# Antibody variants against a self-protective colicin-like immunity protein

The surface covered by this antibody Fv is a group of β-strands bordered by helix and acidic loops, with an exposed tyrosine and phenylalanine among its polar side chains. It belongs to a self-protective colicin-like immunity protein from Actinomycetes. All structures and binding effects described here were predicted, and none is an experimental finding.

Target sequence: MVLAEMLRPPLDEFLTGELDDSVCAQLLTAIEQLQTGRRYFTYNAFNVLLDAELDTATVEDEFDVDRQTTVALNEFRTLLRFLKGS

Starting Fv: VH: QVQLQQSGPRLVRPSQTLSLTCAISGDSDLSVRIFWSWIRQSPSRGLEWLGRTLLNDGRSDDYAVSVKSRITVNPDTSRNQFTLQLNSVTPEDTALYYCARNRKEPFSSKRAFDYWGQGTLVTVSS VL: QSALTQPASVSGSPGQSITISCTGTSSTIGGQKIISWYQQHPDKAPKVLLYEVSKRPSGVSSRFSGSKSGNTASLTISGLQAEDQADYHCSSFPRDKIYVFGGGTKLTVL

Here is the predicted structure of the unmutated complex.
């Protein structure tokens, strides 16, 4: 997966506008603890759905659900770790 | 299935704290988000949303600007209930107070309040 | 006063159609999909009629329909019945995450 394909709206907007150390830690912990089912988080303008059955993470616009970006869960975790380290 | 039962005093003196409780019967589901709100109604202002909380998370509260300095909505997950505290009340806070539920599913723009408590008329008067 | 403007009252006869307007701004109505309508009978809590501008929950009659044009959302009730006599409220959920309501409209069925 090329990084440019992951950095499209609304994922890139979430990462630049709402991702801080607290949110990043919450999502990384949730990914590590997710064994089955789904976990759904609501932040300020975006929501994040972690799906163990599909092995995906989806960022959706809170106010326009047709705006969404879905990536593989492992790729999302890797991206969060990169951004945490920068 | 879901029932919201309200309790609390009906008369509060000016400058005191209005405190109401909403007891919930029903379970939660981490695959969705359930927000619990307080909404009040008066003849002069109609329906007015005051604030909300997440019961199972205990975080991410939002409050109306008009009351933000005076309001707290507190979840109590062990008792499956949440409370309204509105400090420094005046007669303008006299209203019928409701608790209400908003269920938020992934990929849905539904934000309607689908379950409401029975209402508690609170009078703020000397 | 109210963030959304509704007529204070409307009236109609049995069998007629009526429309109740709800006017806001681009930020509260025009640019928003999260718009709902509630029916409230005397001494009862509000009940959802429509969400997302025009969608009906299960159990709500198809006589209730909704639309949006510009900064105005509209509730249309066709085939008026005596039981439709109630107060009607619109609401929206703008991007500042503060729910707003209209002032309410009293519908009288003559």
């Amino acid at each position: 997966m090329v990084l440019a394909e992951m950095l499209r709206p609304p994922l890139d907007e979430f990462l630049t506008g709402e991702l801080d150390d607290s949110v990043c830690a919450q999502l990384l912990t949730a990914i590590e603890q997710l064994q089955t089912g789904r976990r759904y988080f609501t932040y300020n303008a975006f929501n994040v759905l972690l799906d163990a059955e599909l092995d995906t993470a989806t960022v959706e616009d809170e106010f326009d659900v047709d705006r969404q970006t879905t990536v593989a869960l492992n790729e999302f975790r890797t991206l969060l770790r990169f951004l945490k380290g920068s | 299935q879901v029932q919201l039962q309200q309790s609390g005093p009906r008369l509060v003196r000016p400058s005191q704290t209005l405190s109401l409780t909403c007891a919930i019967s029903g379970d939660s589901d981490l695959s969705v988000r359930i927000f619990w709100s307080w909404i009040r109604q008066s003849p002069s202002r109609g329906l007015e949303w005051l604030g909300r909380t997440l019961l199972n998370d205990g975080r991410s509260d939002d409050y109306a600007v008009s009351v933000k300095s005076r309001i707290t909505v507190n979840p109590d997950t062990s008792r499956n209930q949440f409370t309204l505290q509105l400090n420094s009340v005046t007669p303008e806070d006299t209203a019928l107070y409701y608790c209400a539920r908003n269920r938020k599913e992934p990929f849905s723009s539904k934000r309607a309040f689908d379950y409401w408590g029975q209402g508690t008329l609170v009078t703020v008067s000397s | 006063q109210s963030a959304l403007t509704q007529p204070a009252s409307v009236s109609g006869s049995p069998g007629q159609s009526i429309t109740i307007s709800c006017t806001g701004t681009s930020s509260t109505i025009g640019g928003q999909k999260i718009i709902s309508w509630y029916q409230q009978h005397p001494d009862k809590a509000p009940k959802v009629l429509l969400y997302e501008v025009s969608k009906r929950p299960s159990g709500v009659s198809s006589r209730f329909s909704g639309s949006k044009s510009g900064n105005t959302a509209s509730l249309t009730i066709s085939g008026l019945q005596a039981e439709d006599q109630a107060d009607y409220h619109c609401s929206s959920f703008p991007r500042d995450k503060i729910y707003v309501f209209g002032g309410g409209t009293k519908l009288t069925v003559l």

Residues marked heavy or light belong to the antibody, and the rest to the target. Numbering runs sequentially along each chain, without an antibody numbering scheme.

In the starting design, the heavy chain covered the strands around Y40, T42 and L49, while the light chain surrounded F63 and its neighbouring aspartates. This design served as the first lead.

## Heavy P106L and light I35L

The variant with heavy P106L and light I35L was predicted to bind less avidly than the starting design. Heavy P106, in CDR-H3, had rested against Y40 and L49, whereas leucine only grazed Q68. The pose shifted, heavy K104 lost its hydrogen bond to Y40, and heavy F107 left L49. Proline's rigid ring may have shaped this loop, although a contribution from light position 35, which had no stable contact either way, could not be excluded.

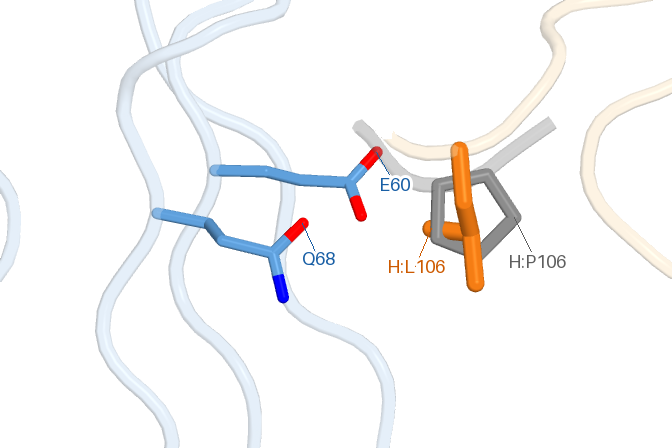
Heavy P106L near E60 and Q68, with the old binder laid onto the new pose (old side chain gray, new orange, target residues blue). Throughout, dashed lines are the polar contacts of just the one model drawn; only those that persist from model to model count as bonds in the text.

## Heavy P106A and light I34T

Once heavy P106A and light I34T were introduced, predicted binding became far weaker. The variant could not be placed reliably, so its contacts were unknown. Alanine offered less surface to Y40 and L49, and threonine put a hydroxyl where light I34, in CDR-L1, had met the F63 ring. Either could have mattered.

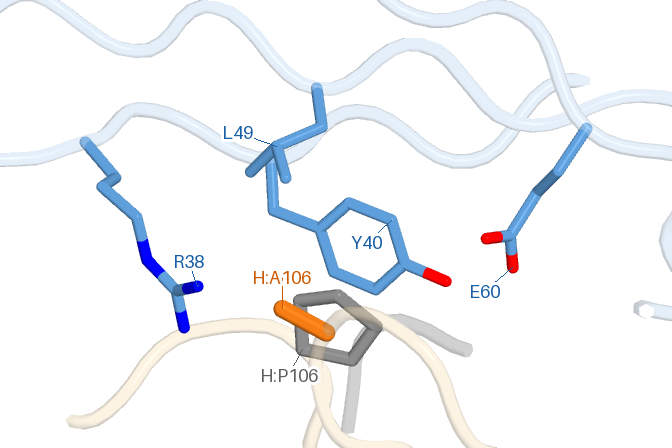
Heavy P106A laid onto the earlier pose, near R38, Y40, L49 and E60.

## Heavy S31Y and heavy D57G

For heavy S31Y with heavy D57G, the prediction was better binding, and this variant became the current lead. Heavy position 31, in CDR-H1, only brushed R38 and Y40 as either residue. In CDR-H2, heavy D57 had scarcely reached Q26, but glycine formed a backbone-to-backbone hydrogen bond with T42. Glycine adopts conformations that other residues resist, which may have let the loop lie along the strand.

Heavy L54 also settled against T42, and salt bridges joined heavy R52 to E62 and heavy R59 to E18, while light K97 released Y43 and N44. Neither replacement was tested alone.

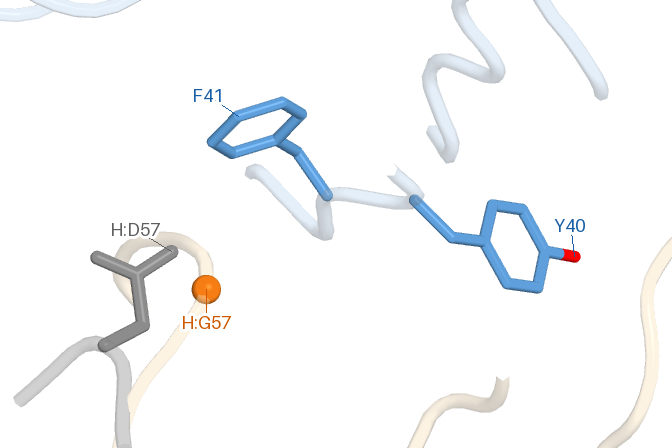
Heavy D57G near Y40 and F41, with the old binder laid onto the new pose.

## Heavy V32P and heavy R59E

The Fv with heavy V32P and heavy R59E was expected to bind far less avidly than the current lead. No dependable pose emerged. Heavy R59 had paired with E18 and D20 and bonded through its backbone to T42 and N44, so glutamate would have faced like charges. Heavy V32 had only skimmed Y40, but proline could have distorted CDR-H1.

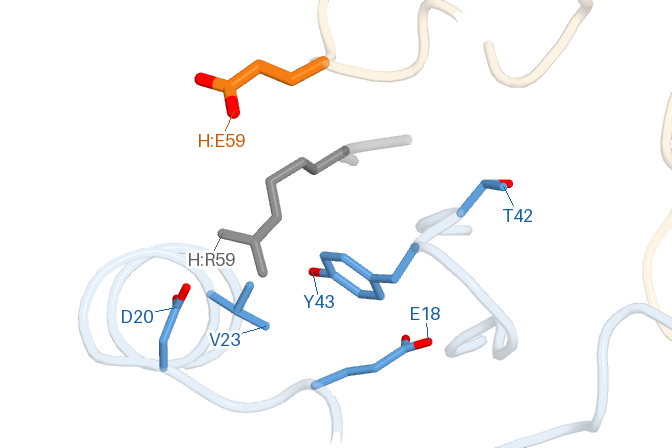
Heavy R59E with E18, D20, V23, T42 and Y43.

## Heavy S60H and light P94M

With heavy S60H and light P94M in place, the Fv became a far weaker binder in the prediction. The original residues had made only glancing contact, with N44 and F63 respectively, and the variant's placement was uncertain. The contacts did not explain so large a loss.

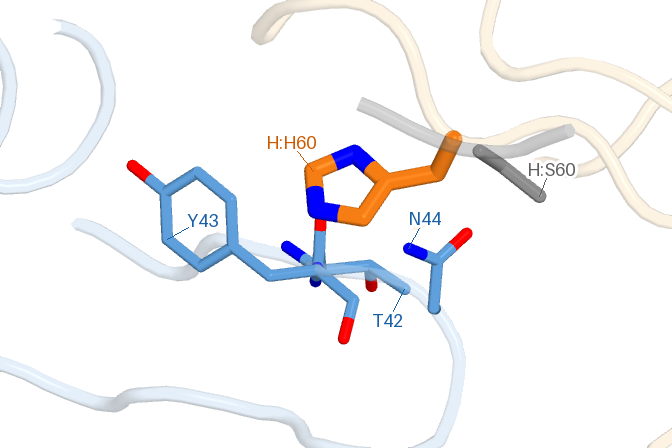
Heavy S60H laid onto the earlier pose, beside T42, Y43 and N44.

## Heavy G57L and light R95Y

The computed call on heavy G57L with light R95Y was far worse. Without a trustworthy pose, only the old contacts offered clues. Light R95, in CDR-L3, had lain against F63 and formed a salt bridge with D61, despite sitting near the like-charged R67. Tyrosine could not supply that bridge, and leucine may have disturbed the backbone bond between heavy G57 and T42.

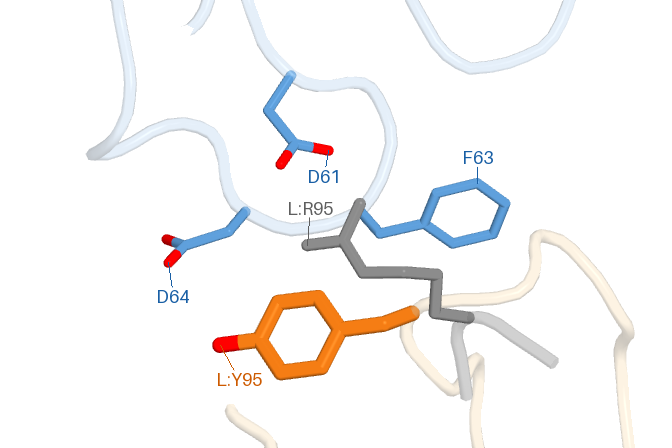
Light R95Y laid onto the earlier pose, near D61, F63 and D64.

## Heavy G57S and heavy S109D

The variant carrying heavy G57S and heavy S109D was predicted to bind much less avidly than the current lead. Serine lost the backbone bond to T42, and heavy R59 lost its salt bridges to E18 and D20, although the light chain gained some contacts. Heavy position 109 still only grazed V65, but now carried negative charge near an acidic loop. Both replacements were suspects, and the result fitted a preference for glycine at heavy position 57.

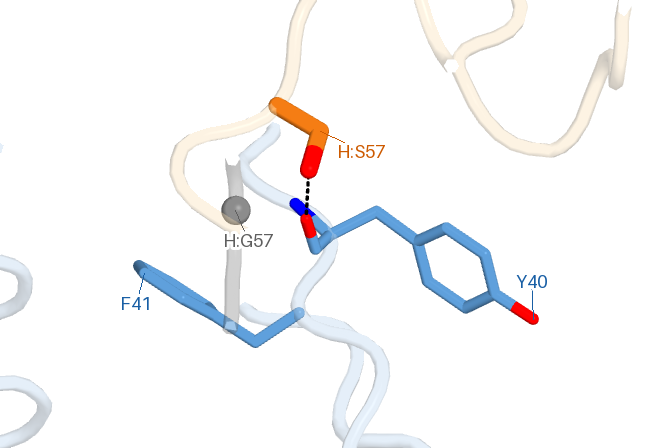
Heavy G57S near Y40 and F41.

## Heavy R33Q and heavy N102V

Once heavy R33Q and heavy N102V were introduced, the Fv became a tighter predicted binder and took over as the current lead. Heavy R33 had bonded to the Y40 backbone and leaned on Y40 and F41. Glutamine lay against Y40 and T42 and hydrogen-bonded to the latter, suggesting that a shorter, neutral side chain suited this strand.

Heavy Y31 gained contact with G37, and heavy R59 met Y43 while giving up E18. Heavy position 102 had no persistent contact as either residue, but valine may have helped indirectly.

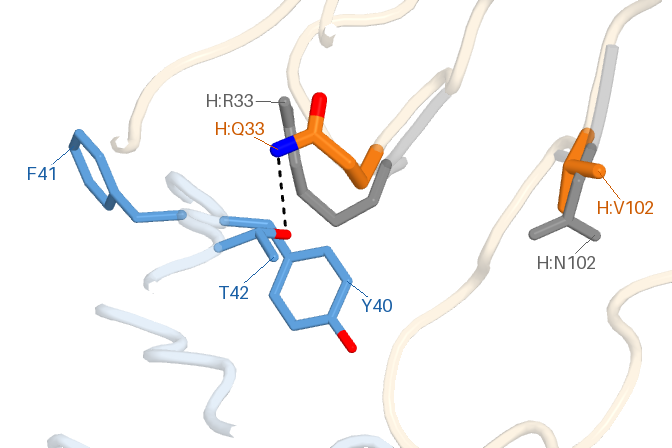
Heavy R33Q and heavy N102V with Y40, F41 and T42.

## Heavy Y31S and heavy R59G

For heavy Y31S with heavy R59G, the prediction was no real difference, and the current lead stayed. Serine kept R38 but lost G37. Glycine gave up the D20 salt bridge and the backbone bonds of heavy R59, and heavy G57 also let go of T42. However, heavy N56 and heavy G58 now bonded to T42, and heavy S60 to N44, so rearranged backbone pairing apparently compensated.

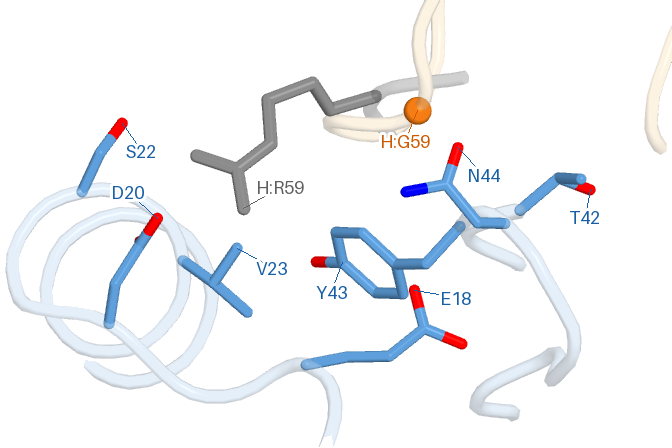
Heavy R59G with target residues including D20, T42, Y43 and N44.

## Heavy Y31S and heavy S108T

The Fv with heavy Y31S and heavy S108T was expected to bind about as avidly as the current lead, and was set aside. Serine again retained R38. In CDR-H3, threonine remained at the fringe of E60 and V65, where its extra methyl group seemed to add little.

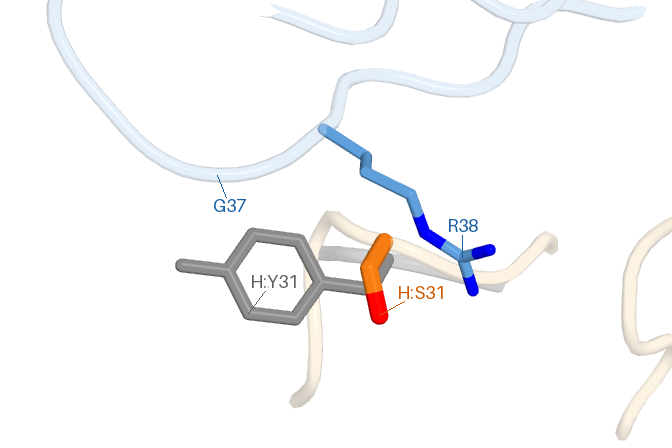
Heavy Y31S beside G37 and R38.

## Heavy Y31S and light P57A

With heavy Y31S and light P57A introduced, modelled binding became neither tighter nor weaker, leaving the current lead in place. Light position 57, in CDR-L2, did not engage the target steadily as either residue. Heavy S31 still met R38, suggesting that the tyrosine ring was dispensable.

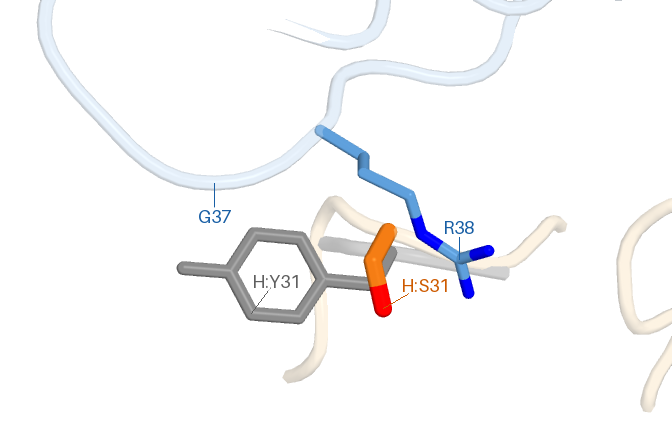
Heavy Y31S with G37 and R38.

## Heavy R111H and light I34A

The computed call on heavy R111H with light I34A was about the same, and the pair was not kept. Heavy R111 had formed a salt bridge with E62 and bonded to its backbone. Histidine hydrogen-bonded to E62 and rested against it, perhaps an adequate exchange. Light A34 lost the contact with F63 without an evident net cost.

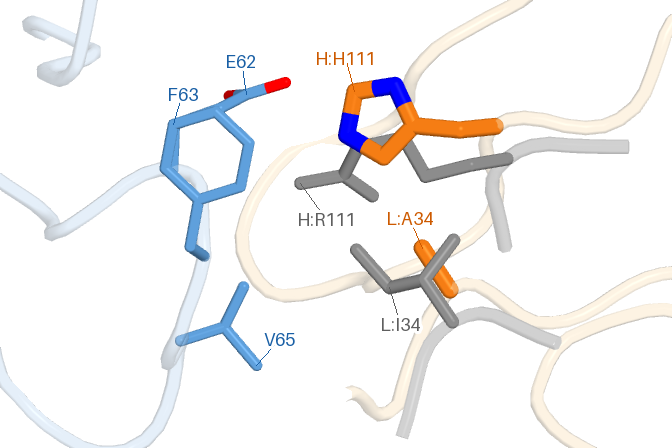
Heavy R111H and light I34A near E62, F63 and V65.

## Heavy Y31S and heavy F107G

The variant with heavy Y31S and heavy F107G was predicted to bind about as avidly as the current lead, which was retained. Heavy S31 behaved as before. Removing the heavy F107 ring ended its contacts with L49, T58 and Q68, but the backbone hydrogen bond to E60 survived. The ring may have contributed less than its contacts suggested.

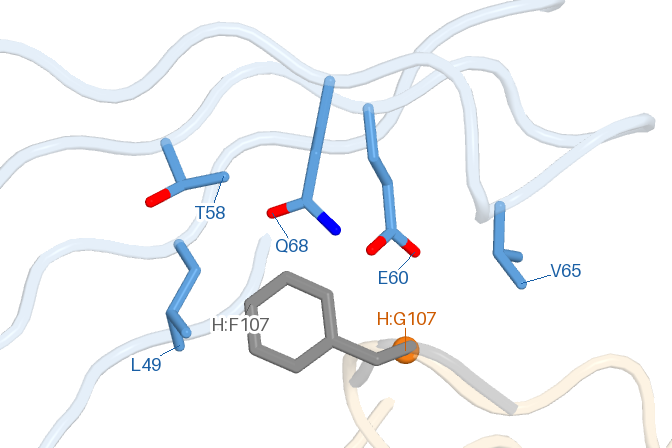
Heavy F107G with L49, T58, E60, V65 and Q68.

## Heavy Y31S and light I34A

Once heavy Y31S and light I34A were combined, predicted binding became tighter, and both were carried forward. Serine kept R38 and lost G37, alanine withdrew from F63, and heavy P106 gained contact with R38. Trimming both side chains may have let the Fv settle differently. Yet each replacement had appeared in other pairings without benefit, and the contacts did not fully explain the gain.

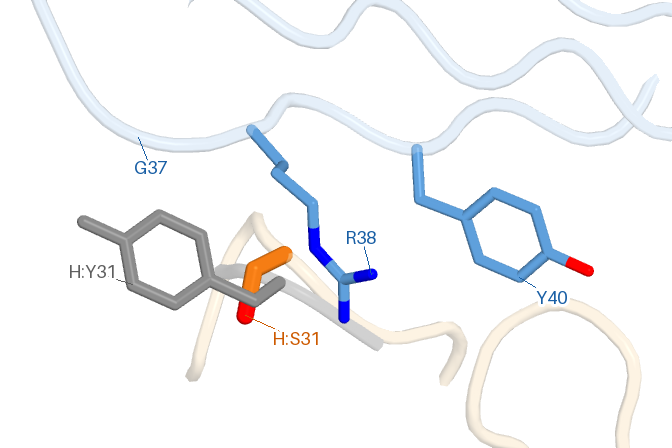
Heavy Y31S near G37, R38 and Y40.

## Heavy R59Y and heavy S108N

For heavy R59Y with heavy S108N, the prediction was worse binding. Tyrosine stayed against Y43 but lost the D20 salt bridge and the backbone bonds to T42 and N44. Unlike with glycine, no CDR-H2 neighbours took over those bonds, which may explain the difference. Heavy F35 and heavy R52 also lost E62, and heavy P106 lost R38, although light K97 gained N44 and F63. Heavy N108, like serine, only brushed E60 and V65.

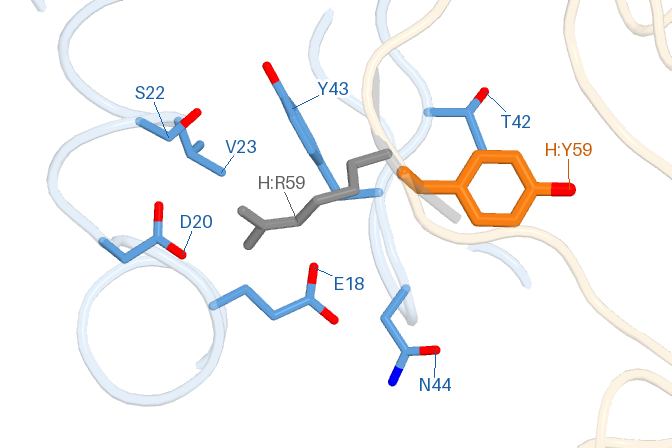
Heavy R59Y with target residues including D20, T42, Y43 and N44.

## What this target wants from a binder

The best design carried heavy R33Q, heavy D57G, heavy N102V and light I34A, with heavy position 31 back at serine. It was predicted to bind far better than the start, with a confidently modelled interface.

Final Fv: VH: QVQLQQSGPRLVRPSQTLSLTCAISGDSDLSVQIFWSWIRQSPSRGLEWLGRTLLNGGRSDDYAVSVKSRITVNPDTSRNQFTLQLNSVTPEDTALYYCARVRKEPFSSKRAFDYWGQGTLVTVSS VL: QSALTQPASVSGSPGQSITISCTGTSSTIGGQKAISWYQQHPDKAPKVLLYEVSKRPSGVSSRFSGSKSGNTASLTISGLQAEDQADYHCSSFPRDKIYVFGGGTKLTVL

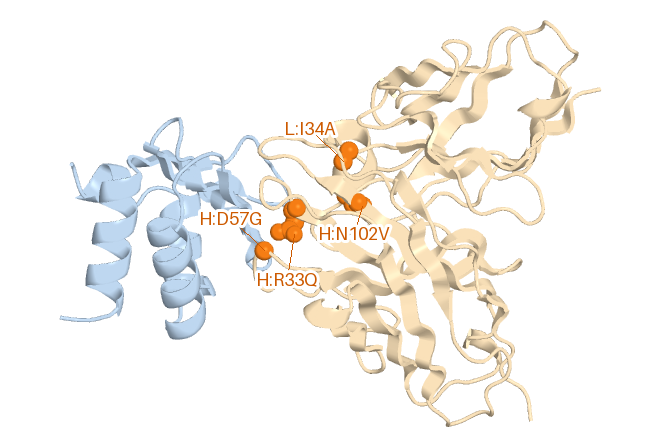
The whole final complex, with the target pale blue, the binder pale orange and side chains that differ from the start as orange spheres.

The predictions favored backbone pairing along Y40, T42 and N44, supplied by heavy L30, heavy G57 and heavy R59. Beside it sat a neutral hydrogen-bonding side chain at heavy Q33 and a compact ring at heavy P106. Positive side chains met the acidic patches: heavy R59 at D20, heavy K104 at E60, heavy R52 and heavy R111 at E62, light R95 at D61, and light K33 at D66. Light F93 and light I98 gave F63 hydrophobic partners, though these, like several other positions, were never varied.

Bulk appeared unnecessary at heavy positions 31 and 107 and at light position 34. The predictions disfavored variants that replaced heavy G57 or heavy P106, put glutamate or tyrosine at heavy position 59, or altered light P94 or light R95. Because replacements always came in pairs, their partners, including heavy V32P, heavy S60H and heavy S109D, deserve the same caution.